# Designing an antibody against archaemetzincin

The most distinctive residue of this site is a glutamate flanked by histidines, the signature of zinc metalloproteases such as our target, archaemetzincin. Every structure and binding outcome here comes from computation rather than experiment.

Target sequence: MGNNLALIATFGVDDFTGTTLSEAVDVLKEKFHLKGEYFGNFSPPLLNARDGQFYADAMLFHLTKIKPPSAVAILGITPYDIYSDGLNFVFGVASPHYRAAVVSYARLLTPDRELFISRVRKEVTHEMGHVFGLEHCTTPGCVMNFSNSLYEVDLKSENFCDRCRKKLEETLRGLGVI

Starting antibody variable domains: VH: QVQLQESGPGLVKPSETLSLTCTVSGGSISSSSSSWGWIRQPPGKGLEWIGSIFFGETPFYNPSLKSRVTISVDTSKNQFSLKMNSMTAADTAVYYCARLPSPLIWPSGGNENSLKNYWGQGTLVTVSS VL: QSALTQPPSVSGAPGQRVAISCTGSSANSGDLSTVHWYQQLPRTAPKLLIYGNVFRPSGVPDRFSGSQSGTSASLVITGLQPEDEADYFCQSSDYSLGSRVFGTGTKVTVL

The two are predicted to dock like this:
């Protein structure tokens, strides 16, 4: 009880930021029993930025410098396309060590509002699952399935399988969140 | 592209300190998000991770070696180094430096298109009286 | 931290399928953390072959594949070729602790 604060920061904003923040807050509450609070907007770090993309790891490290001890976790959200080492792009990056994650919705955008919301919820749930120590899972439909395309994102559910859910609950109890 | 080269003594006396240096060329050690590490391989045996350093701030060590290992970075020389105290005959091995995938950050999405795992050629260190 | 167990050797004729297991346990859950695979040709440094359980770096033939379930990971080589004769090591990474452990190694012999 009382150790349930998760901060949300943005690296840039656009017309979809409001919806994305609202869904991230809901996911943090529904899936993780965390109170999501908006921290502020930051300029994306320029370290290793390349044509059309920011470096996801640099955004994550920025979050580690600003996360206060009172927050269990910090989530970065960006409208910009991002990459990580050796990948042409990523939907997000996470670190259980730092209790931090970054999600980009640049590639999740679609004219279908409900599909966009579904994708955002899946990616936020997935990255925050990593923040609390879950690894990629092969159980069909589990949100912790690895996805390297929108097709794969759209195929999985936004829910943890029983094994992942139990692991998550054990971790959250250990932290005093639940 | 990025190349790593180990340097240091090939012979160390028992109880003395091993000091090895890895020189990185073709890229900057300080601007990389990758893990810079030391791995050893006793002759005819398997690989053992010694430790690694990430962004020059966060050294991580094999728990079985932690008490006698120090990894450090010199960004002005684009080098990282290993010191290992209290060497014994059991520490005789080929020592590799390497750039390894980050152990701290878990990426999601995308297809691999340029990941390079760089290892030096290795240097044999013999511990003998 | 547990050592990762691999069979000491496997063999196959050209064109055959071989599989290399990598078994270990992590704290509490008993599951392996994320596994990478390295290929070491004779008298050379190891080279990354599979990362993140399943992903092939650019330039690795698609006859190499990885999988992970529970306490076990597997590297499969289909269509075995003479140049695949090497030592293969799995390596587990703990993204929470930043630690790594290598498997005991498997020599693949092409008959």
């Amino acid at each position: 009880m009382g150790n349930n604060l998760a901060l949300i920061a943005t690296f840039g904003v656009d017309d979809f930021t409001g919806t994305t923040l609202s869904e991230a807050v809901d996911v943090l509450k529904e899936k993780f029993h965390l109170k999501g609070e908006y921290f502020g907007n930051f300029s994306p770090p320029l370290l290793n930025a390349r044509d059309g993309q920011f470096y996801a790891d640099a955004m994550l490290f920025h979050l580690t410098k600003i996360k206060p001890p009172s927050a269990v976790a910090i989530l970065g959200i960006t409208p910009y396309d991002i990459y990580s080492d050796g990948l042409n792009f990523v939907f997000g990056v996470a670190s259980p060590h730092y209790r931090a994650a970054v999600v980009s919705y640049a590639r999740l955008l679609t004219p279908d509002r409900e599909l966009f919301i579904s994708r955002v919820r899946k990616e936020v749930t997935h990255e925050m699952g990593h923040v609390f120590g879950l690894e990629h899972c092969t159980t069909p439909g589990c949100v912790m399935n690895f996805s390297n395309s929108l097709y794969e994102v759209d195929l999985k559910s936004e829910n943890f399988c029983d094994r992942c859910r139990k692991k998550l609950e054990e971790t959250l109890r250990g932290l005093g969140v639940i | 592209q990025v190349q790593l080269q180990e340097s240091g003594p090939g012979l160390v006396k028992p109880s003395e300190t091993l000091s090895l240096t890895c020189t990185v060329s073709g890229g900057s050690i300080s601007s990389s998000s990758s893990s810079w590490g030391w791995i050893r391989q006793p002759p005819g045996k398997g690989l053992e991770w010694i430790g690694s350093i990430f962004f020059g701030e966060t050294p991580f060590y094999n728990p079985s070696l932690k008490s006698r290992v120090t990894i450090s970075v010199d960004t002005s020389k684009n080098q990282f180094s290993l010191k290992m105290n209290s060497m014994t005959a059991a520490d005789t091995a080929v020592y590799y430096c390497a750039r390894l995938p980050s152990p701290l950050i878990w990426p999601s999405g995308g297809n691999e298109n340029s990941l390079k795992n760089y290892w030096g050629q290795g240097t044999l260190v013999t511990v003998s009286s | 931290q547990s050592a990762l167990t691999q069979p000491p050797s496997v063999s196959g004729a050209p064109g055959q399928r071989v599989a290399i297991s990598c078994t270990g346990s992590s704290a509490n859950s008993g599951d392996l953390s994320t596994v990478h695979w390295y290929q070491q040709l004779p008298r050379t440094a190891p080279k990354l072959l599979i990362y993140g359980n399943v992903f092939r770096p650019s330039g690795v033939p698609d006859r190499f594949s990885g999988s992970q379930s529970g306490t076990s990971a597997s590297l499969v080589i289909t269509g075995l070729q003479p140049e695949d004769e090497a030592d293969y090591f799995c390596q587990s990474s703990d993204y929470s602790l930043g630690s790594r452990v290598f498997g005991t190694g498997t020599k693949v012999t092409v008959l």

Numbering runs sequentially along each chain, without antibody-specific conventions. The heavy-chain CDR-H3 loop lies along the target strand Phe91 to Ser95 and reaches that glutamate, Glu127. Each design is built on and compared with the reference, the best design so far.

## Design 1: heavy-chain serine 33 to proline, tryptophan 106 to tyrosine, leucine 115 to tyrosine

In CDR-H1, Ser33 hydrogen-bonds to target Tyr55. In CDR-H3, Trp106 packs against target His130, Glu135 and His136, and Leu115 against Gly86. Binding is predicted to improve, and this becomes the reference.

Pro33 packs on target Tyr55, Tyr106 hydrogen-bonds to Glu135, and Tyr115 extends to Asp85, which gains a salt bridge from heavy-chain Arg99. Tyrosine's polar tip plausibly suits these acidic surroundings, but no mutation is isolated.

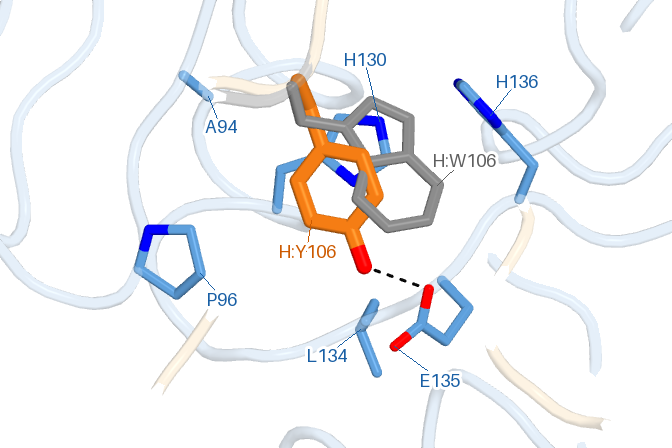
Heavy-chain tryptophan 106 to tyrosine near target His130 and Glu135, with the old side chain gray, the new orange and the target blue. Dashes in these pictures mark polar contacts in a single prediction; the discussion ignores those that don't recur across predictions.

## Design 2: heavy-chain tyrosine 106 to methionine, glycine 110 to arginine; light-chain tyrosine 95 to leucine

Both tyrosines pack on target Pro96, and Gly110 pairs its backbone with target Phe89. Predicted affinity falls far below the reference.

No reliable complex emerges. Losing the rings or crowding the glycine's position could be responsible.

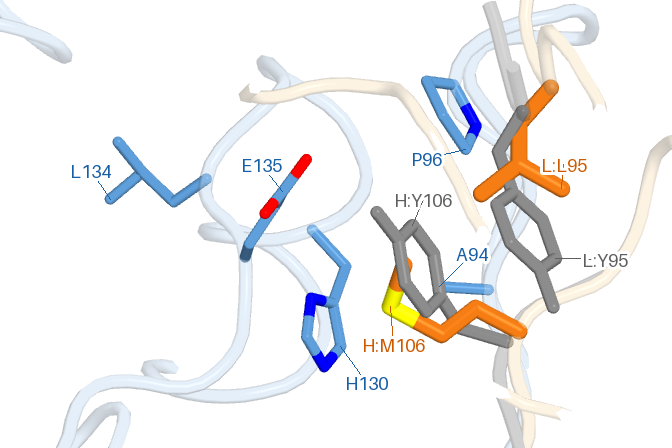
Heavy-chain tyrosine 106 to methionine and light-chain tyrosine 95 to leucine, near target Pro96 and His130.

## Design 3: heavy-chain asparagine 111 to phenylalanine, tyrosine 115 to glutamate

Asn111 hydrogen-bonds to target Asn88 and Asn148, while Tyr115 rests on Asp85 and Gly86. The computed verdict is much worse binding.

Phe111 keeps backbone bonding to target Asn88 but only packs on Asn148, and Glu115 loses steady contact. Repulsion from target Asp85 may contribute.

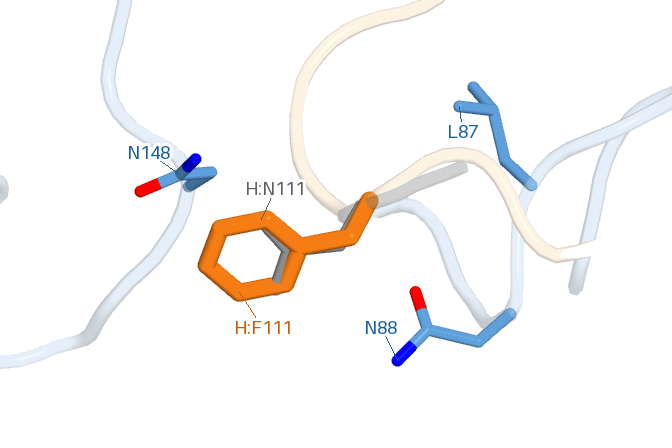
Heavy-chain asparagine 111 to phenylalanine, near target Asn88 and Asn148.

## Design 4: heavy-chain tyrosine 106 to tryptophan, glutamate 112 to tyrosine

Tyr106 hydrogen-bonds to target Glu135, while Glu112 grazes Gly86 and Leu87. Swap these in and the antibody is predicted to bind more weakly.

Trp106 adds packing on target Leu134 but loses the Glu135 bond, and Tyr112 packs on Leu87. That bond may matter more than bulk, though either mutation could be responsible.

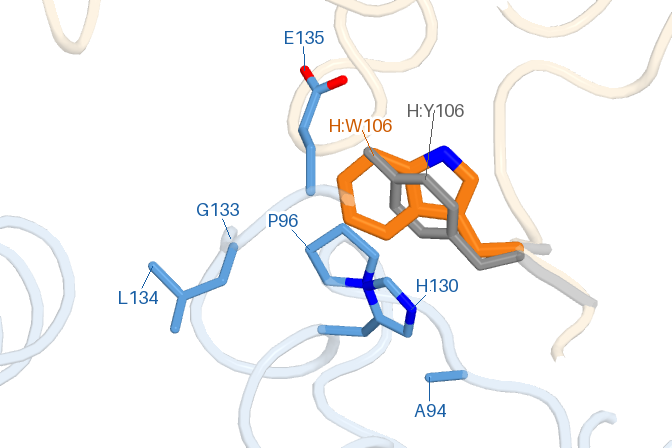
Heavy-chain tyrosine 106 to tryptophan, near target Leu134 and Glu135.

## Design 5: heavy-chain asparagine 113 to serine

Asn113 pairs its backbone with target Gly86 and packs on Leu87. The modelled affinity is probably indistinguishable from the reference.

Serine still hydrogen-bonds to the target's Gly86 backbone, which may be enough here.

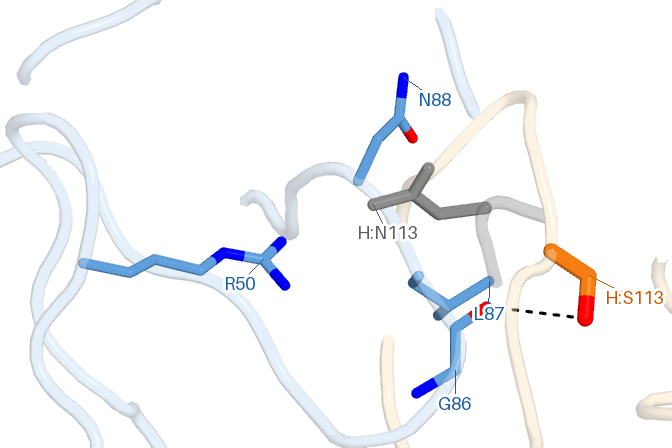
Heavy-chain asparagine 113 to serine, near target Gly86 and Leu87.

## Design 6: heavy-chain serine 34 to arginine, tyrosine 115 to arginine; light-chain aspartate 31 to isoleucine

Ser34 and Tyr115 both contact target Asp85, and Asp31 forms a salt bridge with target Arg163. Predicted binding worsens sharply.

The model finds no dependable placement. Arginines might seem suited to an aspartate, but they may crowd it, and isoleucine cannot form the salt bridge.

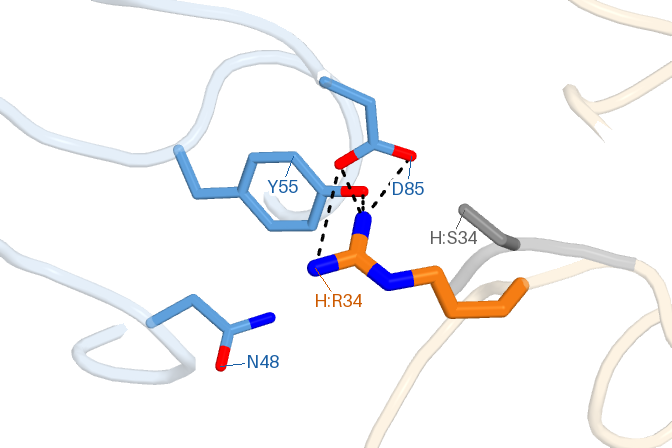
Heavy-chain serine 34 to arginine, near target Tyr55 and Asp85.

## Design 7: light-chain serine 96 to glutamate

Ser96, in CDR-L3, makes a backbone hydrogen bond to target His97. Computed affinity stays about level with the reference.

Glutamate keeps that bond and adds a salt bridge to target Arg99, while the heavy-chain bridge to target Asp85 disappears. These changes may offset each other.

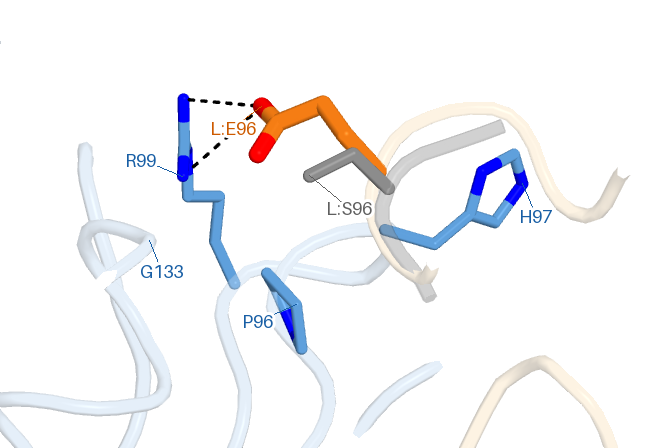
Light-chain serine 96 to glutamate, near target His97 and Arg99.

## Design 8: light-chain serine 33 to valine, tyrosine 95 to leucine

Ser33 brushes target Glu135, and Tyr95 packs on target Pro96. The predicted verdict is a large loss of binding.

Both replacements keep similar contacts, but the bridge to target Arg163 and heavy-chain contacts with target Asn48 and Phe61 vanish. The antibody may sit differently; local contacts do not explain the drop.

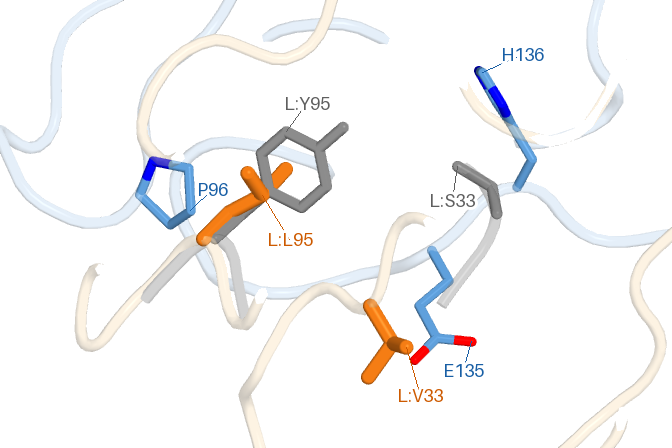
Light-chain tyrosine 95 to leucine and serine 33 to valine, near target Pro96 and Glu135.

## Design 9: heavy-chain phenylalanine 55 to tryptophan, phenylalanine 60 to serine; light-chain tyrosine 51 to histidine

In CDR-H2, Phe55 packs on target Leu47, Asp57 and Phe61, and Phe60 on His97. The framework's Tyr51 meets target Gly86. With these swaps, the antibody is expected to be a weaker binder.

Trp55 retains only target Phe61, Ser60 loses steady contact, and His51 merely skims target Asp85. Reduced packing is a likely cause.

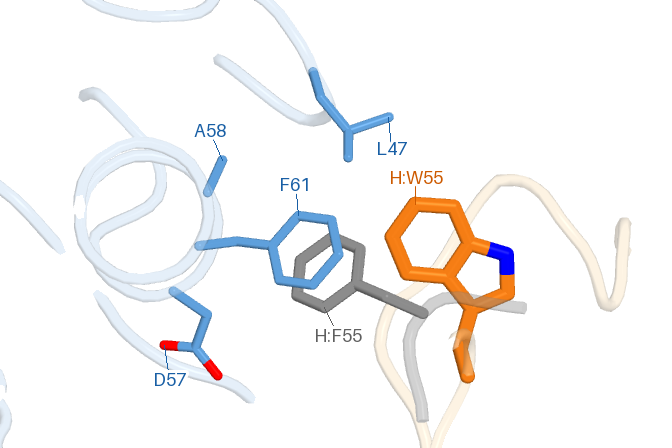
Heavy-chain phenylalanine 55 to tryptophan, near target Leu47 and Phe61.

## Design 10: heavy-chain glycine 109 to tyrosine; light-chain leucine 32 to arginine

Gly109 pairs its backbone with target Ser147, while Leu32 has no steady contact. The model flags this design as probably looser than the reference.

Tyr109 packs on target His136 and Phe146 but loses the backbone bond, and Arg32 finds no partner. The loop may need glycine's compactness here.

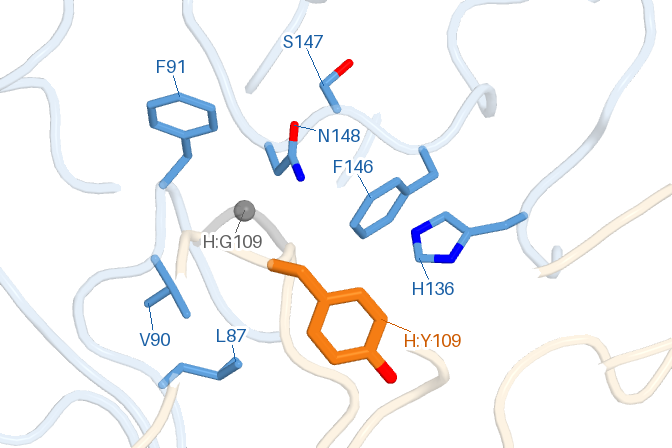
Heavy-chain glycine 109 to tyrosine, near target His136, Phe146 and Ser147.

## Design 11: heavy-chain glycine 110 to arginine, asparagine 111 to threonine

Gly110 hydrogen-bonds to target Phe89, and Asn111 to Asn88 and Asn148. Binding is predicted to worsen greatly.

No trustworthy arrangement results. Design 2 shares Arg110 and this outcome, suggesting that the position needs glycine, although arginine is never tested alone.

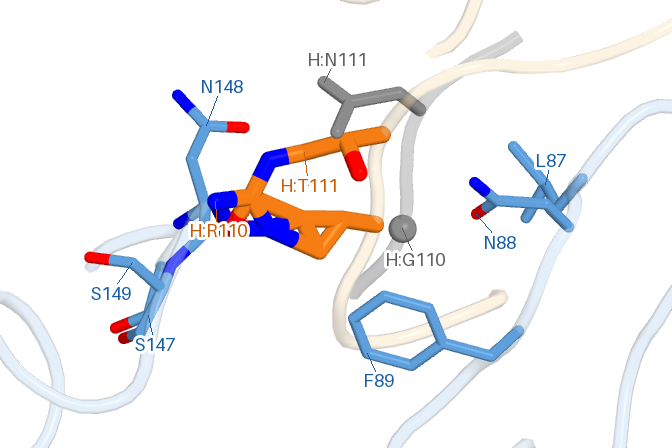
Heavy-chain glycine 110 to arginine and asparagine 111 to threonine, near target Asn88, Phe89 and Asn148.

## Design 12: heavy-chain phenylalanine 55 to leucine, isoleucine 105 to valine; light-chain serine 96 to alanine

Phe55 packs around target Phe61, Ile105 touches Asp57 and Val93, and Ser96 bonds to His97. Predicted affinity shows no real departure from the reference.

Leu55 loses steady contact and Val105 hardly reaches the target, while Ala96 keeps the backbone bond. The lost packing appears dispensable, so Design 9's decline may owe more to its other mutations.

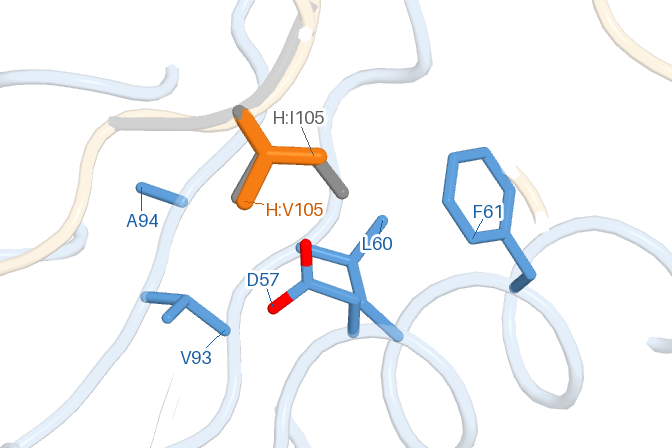
Heavy-chain isoleucine 105 to valine, near target Asp57 and Val93.

## Design 13: heavy-chain proline 107 to valine

Pro107 packs on target Leu87. The computed verdict is improved binding, making this the reference.

Valine touches both Leu87 and Val93 of the target. Its branched side chain probably suits this hydrophobic patch and a strand-like backbone. The gain comes despite losing the bridge to target Asp85.

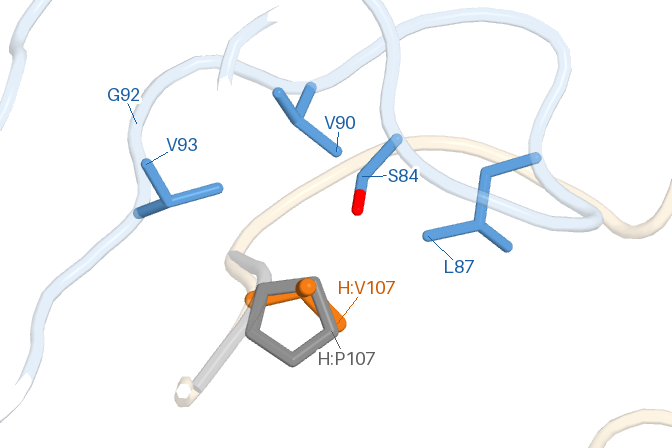
Heavy-chain proline 107 to valine, near target Leu87 and Val93.

## Design 14: light-chain aspartate 31 to tryptophan, serine 96 to tyrosine

Asp31 pairs with target Arg163, and Ser96 bonds to target His97. Swap these in and predicted binding stays much like the reference.

Trp31 packs on target Glu135, Arg163 and Cys164. Tyr96 keeps the backbone bond and adds packing on target Pro96. These contacts may compensate for the lost charge pair.

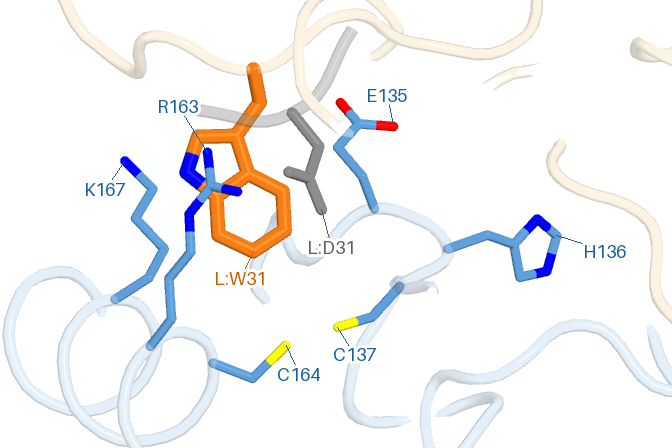
Light-chain aspartate 31 to tryptophan, near target Glu135, Arg163 and Cys164.

## Design 15: heavy-chain serine 108 to tyrosine; light-chain serine 96 to glutamine

Ser108 pairs its backbone with target Phe91 and Gly92 and hydrogen-bonds to His126 and Glu127. Ser96 bonds to target His97. The prediction is probably tighter binding, and this becomes the reference.

Tyr108 keeps the backbone pairing, packs against target Phe91, His126, Glu127 and Phe146, and hydrogen-bonds to Glu123, Ser147 and Lys156. Gln96 simply preserves the old bond. Filling a pocket with aromatic walls and a polar end likely explains the gain, though Tyr108 is not tested alone.

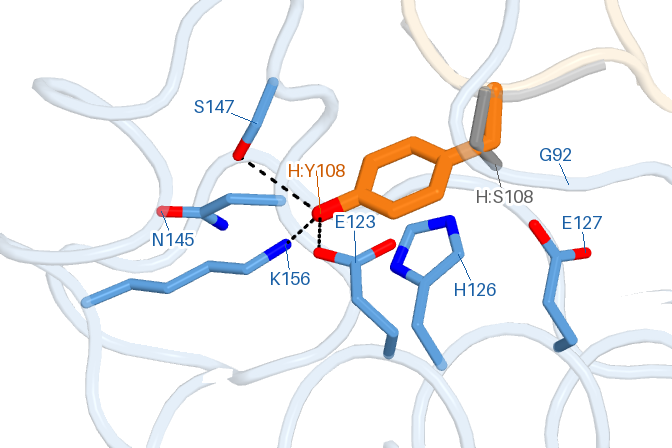
Heavy-chain serine 108 to tyrosine, near target Glu123, His126, Glu127 and Lys156.

## Design 16: heavy-chain phenylalanine 54 to leucine

Phe54 only grazes target Tyr98. Binding is predicted to worsen.

Leucine makes no steady contact. So small a change hardly explains the result; the ring may help support the neighboring loops.

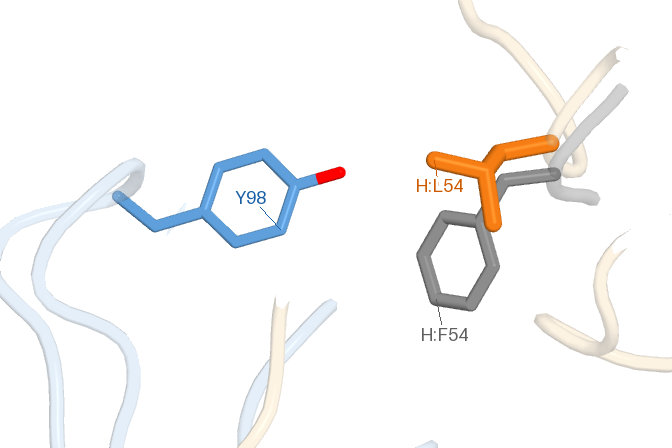
Heavy-chain phenylalanine 54 to leucine, near target Tyr98.

## What the target wants

The best design overall is Design 15, predicted to bind far better than the start, with a confidently modelled interface. It carries heavy-chain Pro33, Tyr106, Val107, Tyr108 and Tyr115, plus light-chain Gln96.

Final sequences: VH: QVQLQESGPGLVKPSETLSLTCTVSGGSISSSPSSWGWIRQPPGKGLEWIGSIFFGETPFYNPSLKSRVTISVDTSKNQFSLKMNSMTAADTAVYYCARLPSPLIYVYGGNENSYKNYWGQGTLVTVSS VL: QSALTQPPSVSGAPGQRVAISCTGSSANSGDLSTVHWYQQLPRTAPKLLIYGNVFRPSGVPDRFSGSQSGTSASLVITGLQPEDEADYFCQSSDYQLGSRVFGTGTKVTVL

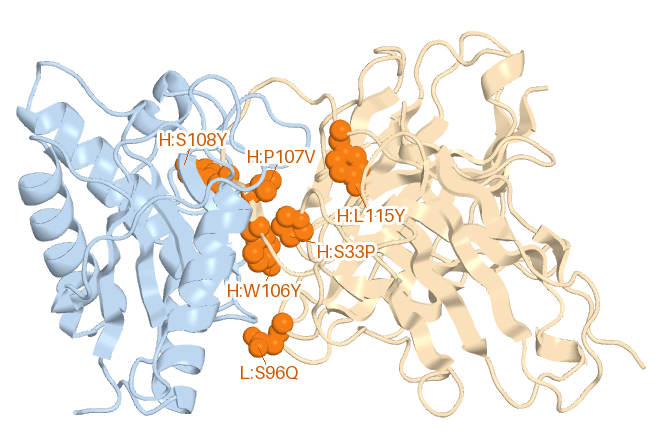
The final complex, with the target pale blue, the antibody pale orange and mutated side chains as orange spheres.

The predictions favor an interface carried by heavy-chain residues 106 to 111, held to the target by backbone hydrogen bonds. They favor a ring with a polar tip at 106, beside target Glu135, and at 108, in the pocket by Glu127. Between them belongs a small branched hydrophobe against target Leu87. Glycines at 109 and 110 and asparagine at 111 appear worth keeping.

Around this core, the predictions favor retaining aromatics at heavy-chain 54, 60 and 115 and light-chain 95, although only 54 is tested alone. Light-chain 96 tolerates varied side chains, and heavy-chain 113 accepts serine. The changes to avoid, judging from combined mutations, are bulk at the loop's glycines and charged replacements at heavy-chain 34 or 115, beside target Asp85.